# Shaping a minibinder against a bacterial glutaredoxin

A cysteine sits in a loop of the binding site, just ahead of a helical proline, with hydrophobic residues and several arginines making up much of the surrounding surface. The target is a bacterial glutaredoxin family protein, and the binder is a 94-residue minibinder that meets it with its second and third helices. All structures here are predicted, and every verdict on binding is computed from them rather than measured.

Target sequence: MADEKKVVLFALSTCPACKKTKALLNELGVEAVVVDLDTVDRESRDKLLEEVRKFNPRETFPTLVINKGEKVVVGYSDEEIREALS

Starting binder sequence: SPLLEEFIREFLSYAKRMFRKAGLEPSDEFIEKVKEFVEIMYEEFAEAKDPEMATHEAFYNFLFLLRNYGVKVEDEEDLKELKKLMKRMMKAVQ

Predicted starting complex, target first:
Amino acid sequence: MADEKKVVLFALSTCPACKKTKALLNELGVEAVVVDLDTVDRESRDKLLEEVRKFNPRETFPTLVINKGEKVVVGYSDEEIREALS
Amino acid sequence: SPLLEEFIREFLSYAKRMFRKAGLEPSDEFIEKVKEFVEIMYEEFAEAKDPEMATHEAFYNFLFLLRNYGVKVEDEEDLKELKKLMKRMMKAVQ
Repeated sequence: MADEKKVVLFALSTCPACKKTKALLNELGVEAVVVDLDTVDRESRDKLLEEVRKFNPRETFPTLVINKGEKVVVGYSDEEIREALS
Repeated sequence: SPLLEEFIREFLSYAKRMFRKAGLEPSDEFIEKVKEFVEIMYEEFAEAKDPEMATHEAFYNFLFLLRNYGVKVEDEEDLKELKKLMKRMMKAVQ
């Protein structure tokens, strides 16, 4: 029985690095909550940015958060993402 | 650093032009956000292992910053200008 991780991806729907991260998560079979901040209204976006700041003060995307911040990967890195999810 | 200060000026100039094309004035808060953005980008670009990817990430994140303050950049020439500025900064700091 594999350990289940709580995975959240803060992203922008049009960003190439975000698309690469989504593709890698899909390849790995990881069930993630994907939040595309560029698709929501201003009020919701401001609240989501507050959440992003807790894990990534730069407020940049993608930001991958595992187990409520136990591990955080900022930007796209195949190696770092695989390691964080192993 | 004189190089960092030059790029702060260039990104601020670009952002101010985009605000004015939209009929808006940038707030002091926004100006500080741009300065912070460029300072972080300078450090990230200098150490980037994948410069092309880092440049693309910065491009979209800067557009998101503008959009969050009410400015949506849609003109292809304005988008090309930002891409060129990002690429020039990457080359200068690598």

Each round makes one mutation in the current lead, meaning the best binder so far, and compares the two. A mutation is carried forward only if it improves on that lead.

## Target loops at R58 and Y76

What does I40→D do, given that binder I40, on helix 2, rests against target R58? It is predicted to destabilize the complex. The variant cannot be placed reliably, so its contacts are unknown. An acid near an arginine looks attractive, but binder E43 and E44 lie a helical turn away, and another negative charge may crowd them.

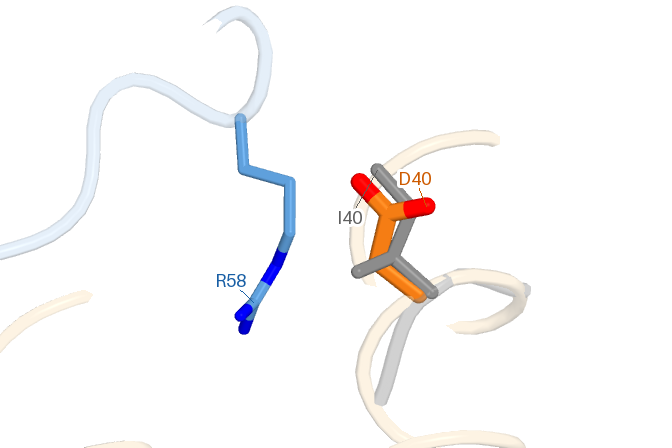
I40→D is laid onto the earlier design's pose, with the old side chain gray, the new one orange and target R58 blue. In every panel, a dashed line is a polar contact in that particular model; the text follows the consensus of the predictions, so the two can differ.

How does E57→K fare on helix 3, where binder E57 touches target A17 and hydrogen-bonds to the backbone of target Y76? The charge reversal is predicted to destabilize the complex, and no dependable pose emerges. A carboxylate can accept a hydrogen bond from a backbone NH and lysine cannot, which is a plausible cause.

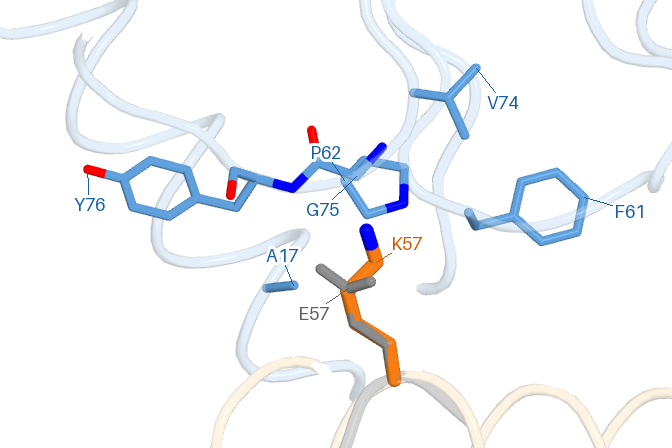
E57→K is overlaid on the earlier pose, near target A17, G75 and Y76.

What follows from I40→N, which swaps the isoleucine lying against target R58 for a neutral amide? This mutation is predicted to stabilize the complex, and the N40 variant becomes the current lead. N40 still touches R58, while binder E57 gains a contact with target G75. A polar, uncharged group may suit these charged surroundings, and the distant gain suggests a small shift in how the binder sits.

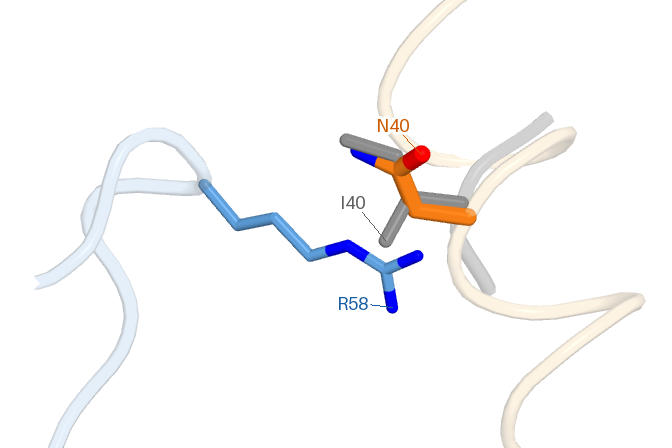
I40→N is shown beside target R58.

## The cysteine loop and the R58 contact

Binder Y60, on helix 3, lies across target T14, C15 and P16, so what happens with Y60→H? The complex is predicted to be strongly destabilized, and the binder's position becomes uncertain. Histidine is aromatic but smaller and more polar, and it probably covers the cysteine and proline less well.

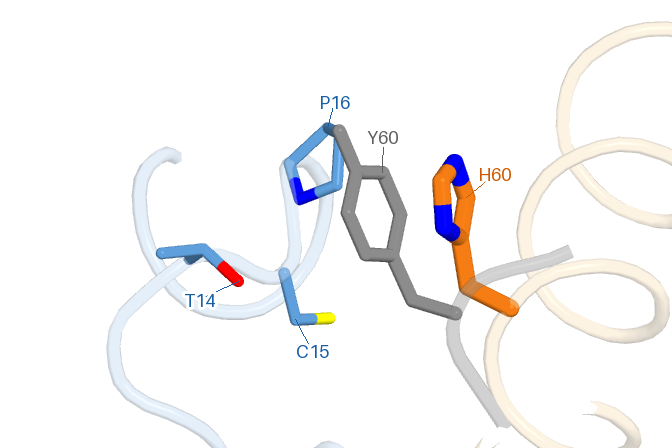
Y60→H is shown with target T14, C15 and P16.

What about E44→Y on helix 2, where binder E44 leans on target R58 and forms a salt bridge with it? A large destabilization is predicted, with no trustworthy arrangement to inspect. Tyrosine can stack against arginine, but it gives up the charge pairing that this position seems to need.

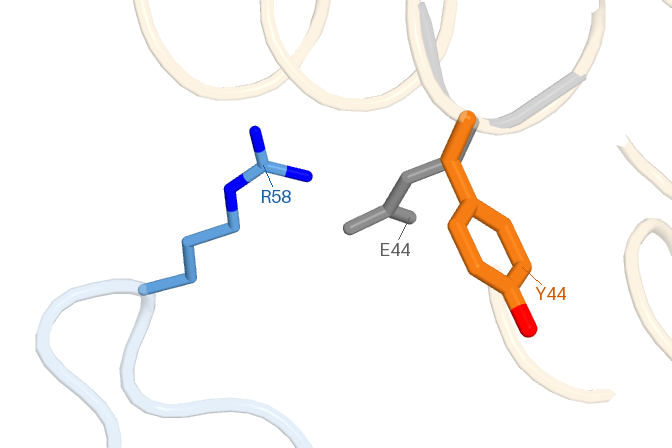
E44→Y is superimposed on the earlier pose beside target R58.

How does the complex respond to Y60→R, which replaces the ring over target T14, C15 and P16 with a long, charged chain? It is predicted to be greatly destabilized, and the new contacts cannot be assigned. Flexible arginine is likely a poor substitute for a rigid ring on this uncharged patch.

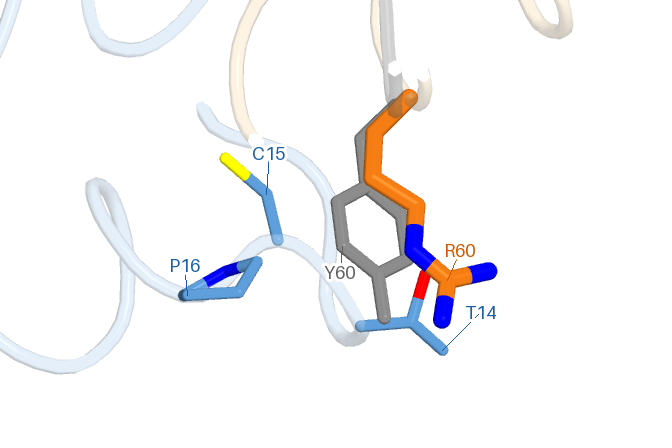
Y60→R appears against target T14, C15 and P16.

## The hydrophobic patch and the cysteine loop

What is the effect of F64→M, when binder F64 on helix 3 nestles among target L12, L37, R45 and F61? It is predicted to destabilize the complex severely, leaving the docking unresolved. Methionine is also hydrophobic, so the patch probably depends on the breadth and shape of the phenyl ring as well.

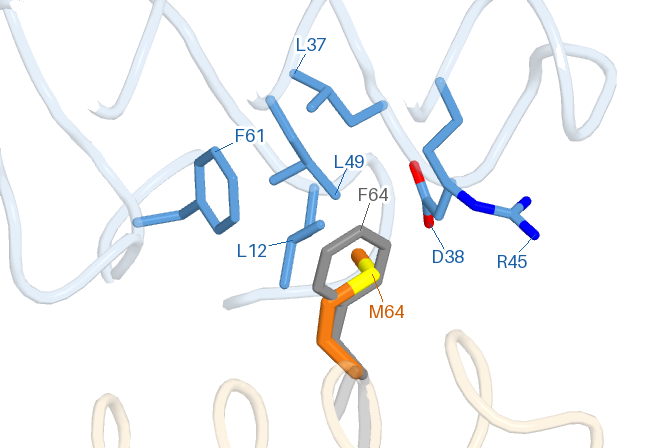
F64→M is laid onto the earlier pose among target L12, L37, D38, R45, L49 and F61.

Does it matter if Y60→F removes just the hydroxyl from the ring covering target T14, C15 and P16? It does: the mutation is predicted to destabilize the complex, though less than histidine or arginine. F60 touches the same target residues, but binder E57 loses its contact with target G75. The ring appears to supply the packing, while the hydroxyl may help to seat the binder in a way the contacts do not reveal.

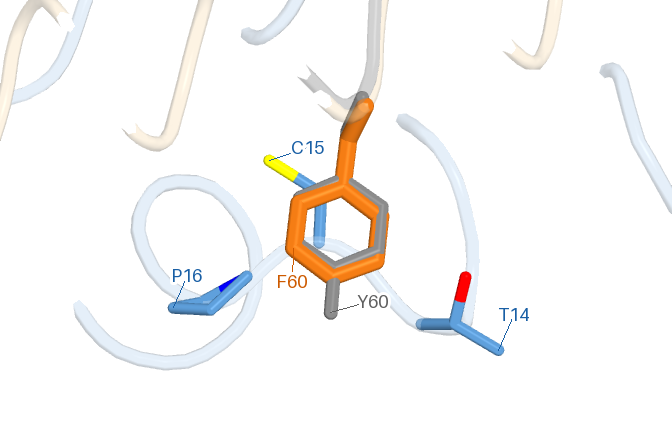
Y60→F is drawn with target T14, C15 and P16.

## Around target R58 and the helix bearing A17

Binder E43, on helix 2, forms a salt bridge with target R58, so how does E43→Q fare? It is predicted to destabilize the complex sharply. Q43 only grazes R58, and the salt bridge is gone. Because glutamine is nearly the same size as glutamate, the lost charge is the likely cause.

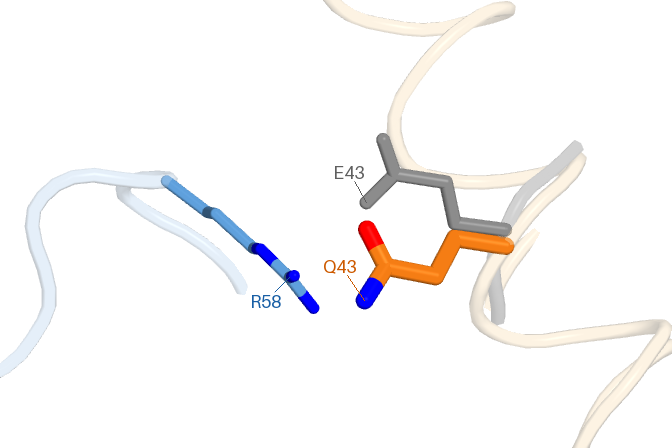
E43→Q is shown next to target R58.

What comes of M53→L on helix 3, where binder M53 lies against target A17 and K20? The prediction is a much less stable complex, without a well-defined binding mode. Leucine is shorter and branched, and it may be unable to stretch along the target helix as methionine does.

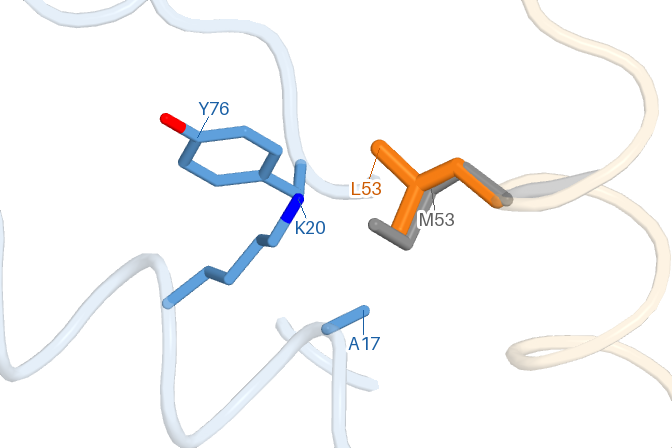
M53→L is overlaid on the earlier pose with target A17, K20 and Y76.

What if E44→D shortens the acid that touches and pairs with target R58? This is predicted to destabilize the complex greatly, and the variant has no reliable placement. The charge is unchanged, which suggests that the salt bridge also needs the reach of glutamate. Aspartate's lower tendency to form helices may add to the cost.

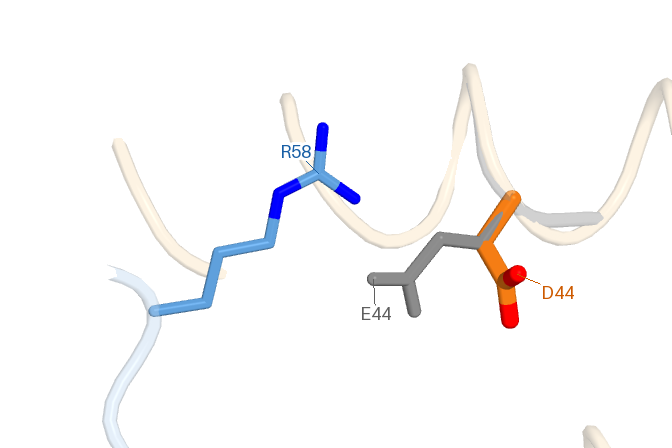
E44→D is set on the earlier pose next to target R58.

How does E44→M compare, putting a neutral chain of similar length in place of that salt bridge to target R58? Strong destabilization is predicted, and the contacts remain undetermined. Taken with tyrosine and aspartate, this implies that binder position 44 needs charge and length together.

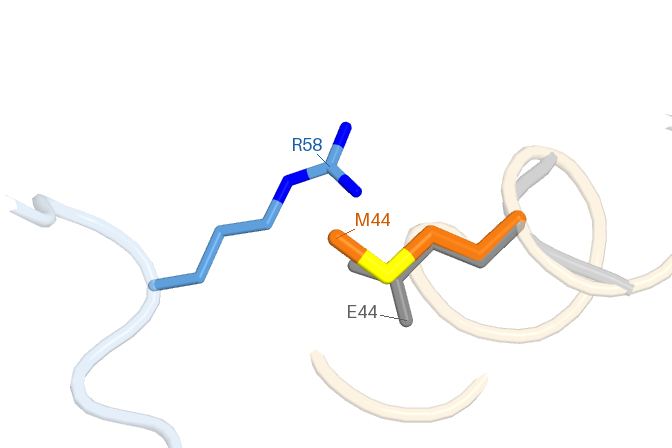
E44→M is placed in the earlier pose alongside target R58.

## The target loop from R58 to F61

What does K33→M do on helix 2, where binder K33 only brushes target E59? It is predicted to destabilize the complex heavily, and no clear pose results. So slight a contact does not explain so large an effect. Longer-range attraction to E59, or a role within the binder itself, is possible.

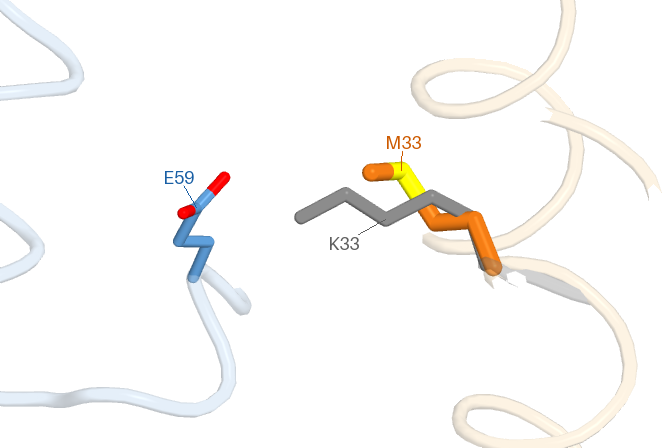
K33→M is superimposed on the earlier pose near target E59.

Binder N61, on helix 3, touches target T60 and hydrogen-bonds to the backbone of target F61, so what follows from N61→D? The complex is predicted to be far less stable, with its geometry in doubt. Asparagine can donate a hydrogen bond to a backbone carbonyl, whereas charged aspartate cannot. Burying that charge may be costly too.

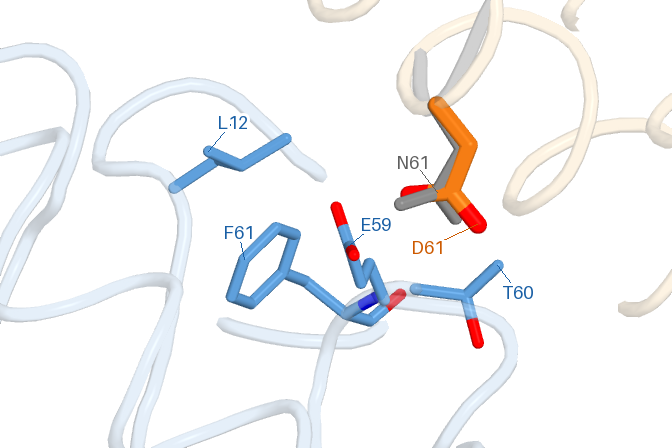
N61→D is laid onto the earlier pose with target L12, E59, T60 and F61.

What happens when N40→R replaces the amide resting against target R58? The mutation is predicted to destabilize the complex. Binder R40 still touches R58, but it brings a positive charge close to another. Repulsion is the likely penalty, and neutral asparagine remains the best of the residues tried here.

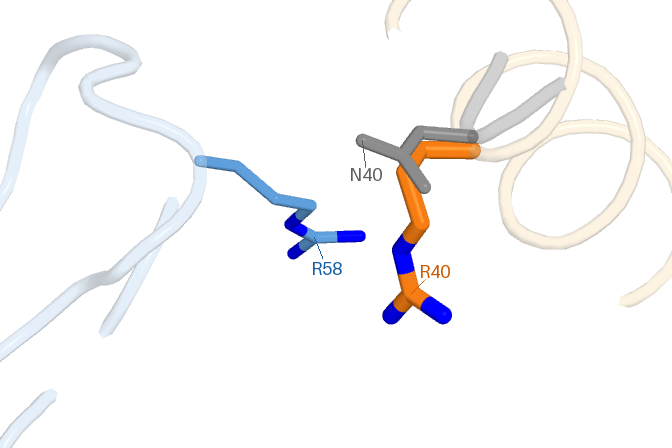
N40→R is drawn beside target R58.

## Binder helix 3, between target C15 and R45

How does F64→Y fare, adding a hydroxyl to the ring held among target L12, L37, R45 and F61? It is predicted to destabilize the complex by a wide margin, and the binder cannot be positioned with confidence. The hydroxyl may lack room or a hydrogen-bonding partner. Together with the methionine result, this points to a preference for a plain, nonpolar ring.

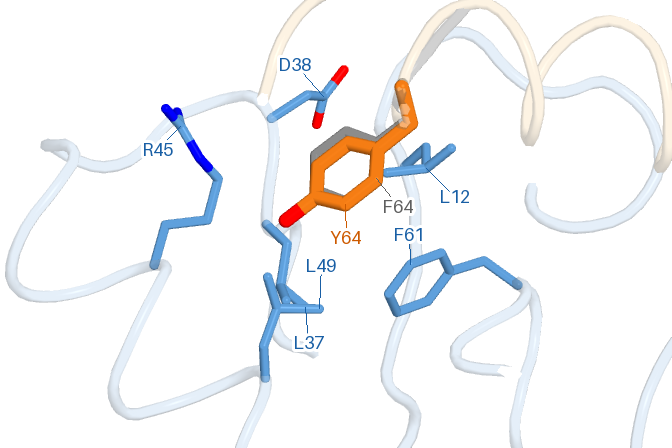
F64→Y is overlaid on the earlier pose among target L12, L37, D38, R45, L49 and F61.

What about Y60→L, an aliphatic replacement for the tyrosine over target T14, C15 and P16? A major loss of stability is predicted for the complex, with no credible pose to examine. Leucine is hydrophobic but lacks the flat aromatic face that often stacks well on proline, which may be why it fares worse than phenylalanine.

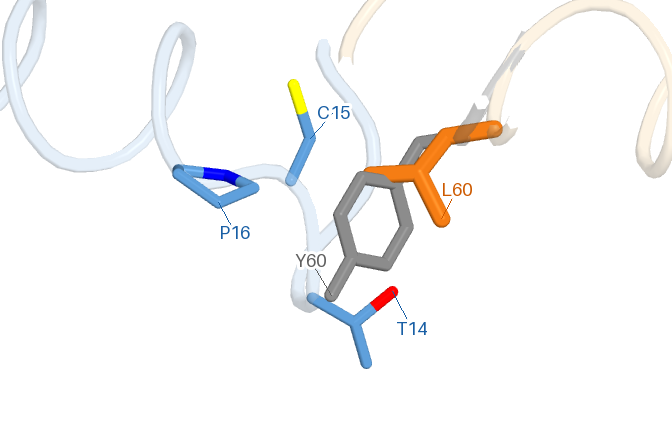
Y60→L appears with target T14, C15 and P16.

What does R67→F do, when binder R67 hydrogen-bonds to the backbone of target D38 and sits close to target R45? It is predicted to stabilize the complex strongly, and F67 joins N40 in the current lead. The hydrogen bond is lost, and the new ring lies against R45. Relief of charge repulsion and a favorable contact between ring and arginine probably outweigh that loss, although this round cannot separate the two.

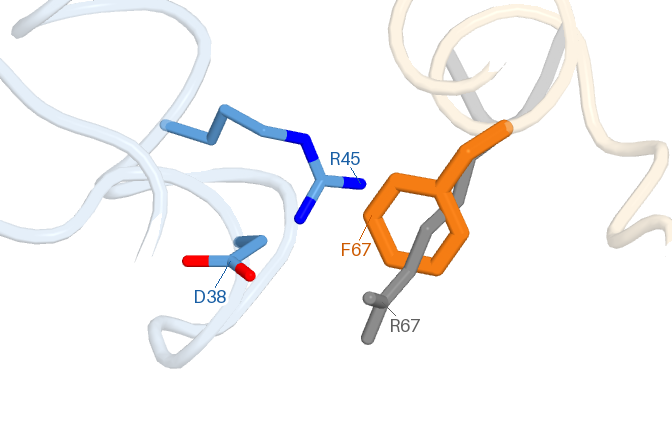
R67→F is shown with target D38 and R45.

How does Y60→M fare in this lead, where binder Y60 covers target C15 and P16? It is predicted to destabilize the complex greatly. M60 touches C15 but no longer P16. Elsewhere, binder M53 loses a contact with target Y76, and binder K33 comes near the like charge of target R53. As with the other substitutions here, tyrosine seems better able both to cover the patch and to keep the binder seated.

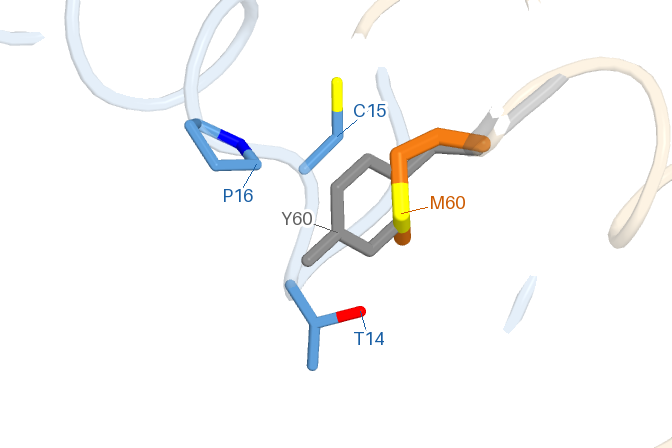
Y60→M is drawn against target T14, C15 and P16.

## The whole interface

The best design of the series carries I40→N/R67→F and is predicted to form a far more stable complex than the starting binder, with a confidently modelled interface.

Final binder sequence: SPLLEEFIREFLSYAKRMFRKAGLEPSDEFIEKVKEFVENMYEEFAEAKDPEMATHEAFYNFLFLLFNYGVKVEDEEDLKELKKLMKRMMKAVQ

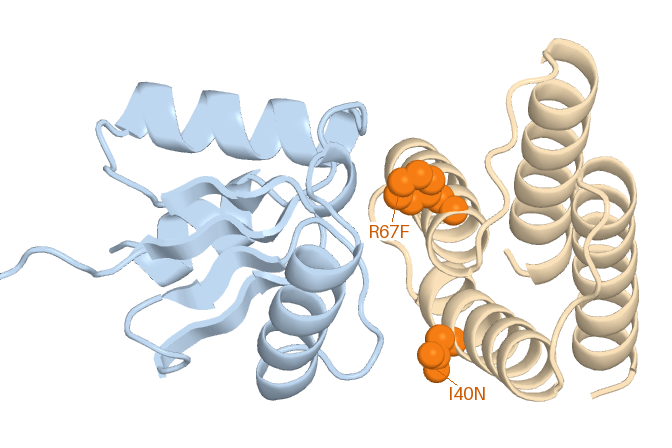
The whole final complex is shown with the target pale blue, the binder pale orange and the side chains changed by I40→N/R67→F as orange spheres.

## What this target wants from a binder

On binder helix 3, the predictions favor aromatic rings matched to their surroundings: tyrosine at 60 over target C15 and P16, phenylalanine at 64 among target L12, L37 and F61, and phenylalanine at 67 against target R45. They also favor methionine at 53 along target A17 and K20, with glutamate at 57 and asparagine at 61 hydrogen-bonding to the target backbone. Binder N68 hydrogen-bonds to target R45, but no round tests its contribution.

On binder helix 2, the predictions favor surrounding target R58 with glutamates at 43 and 44 and a neutral asparagine at 40. Lysine at 33 is preferred to methionine, for reasons that remain unclear.

They disfavor positive charges beside target R58 or R45, aspartate at binder position 40, and the loss of either salt bridge. They also argue against assuming that similar side chains are interchangeable, since E44→D, M53→L, N61→D and F64→Y all look modest and each is predicted to destabilize the complex greatly.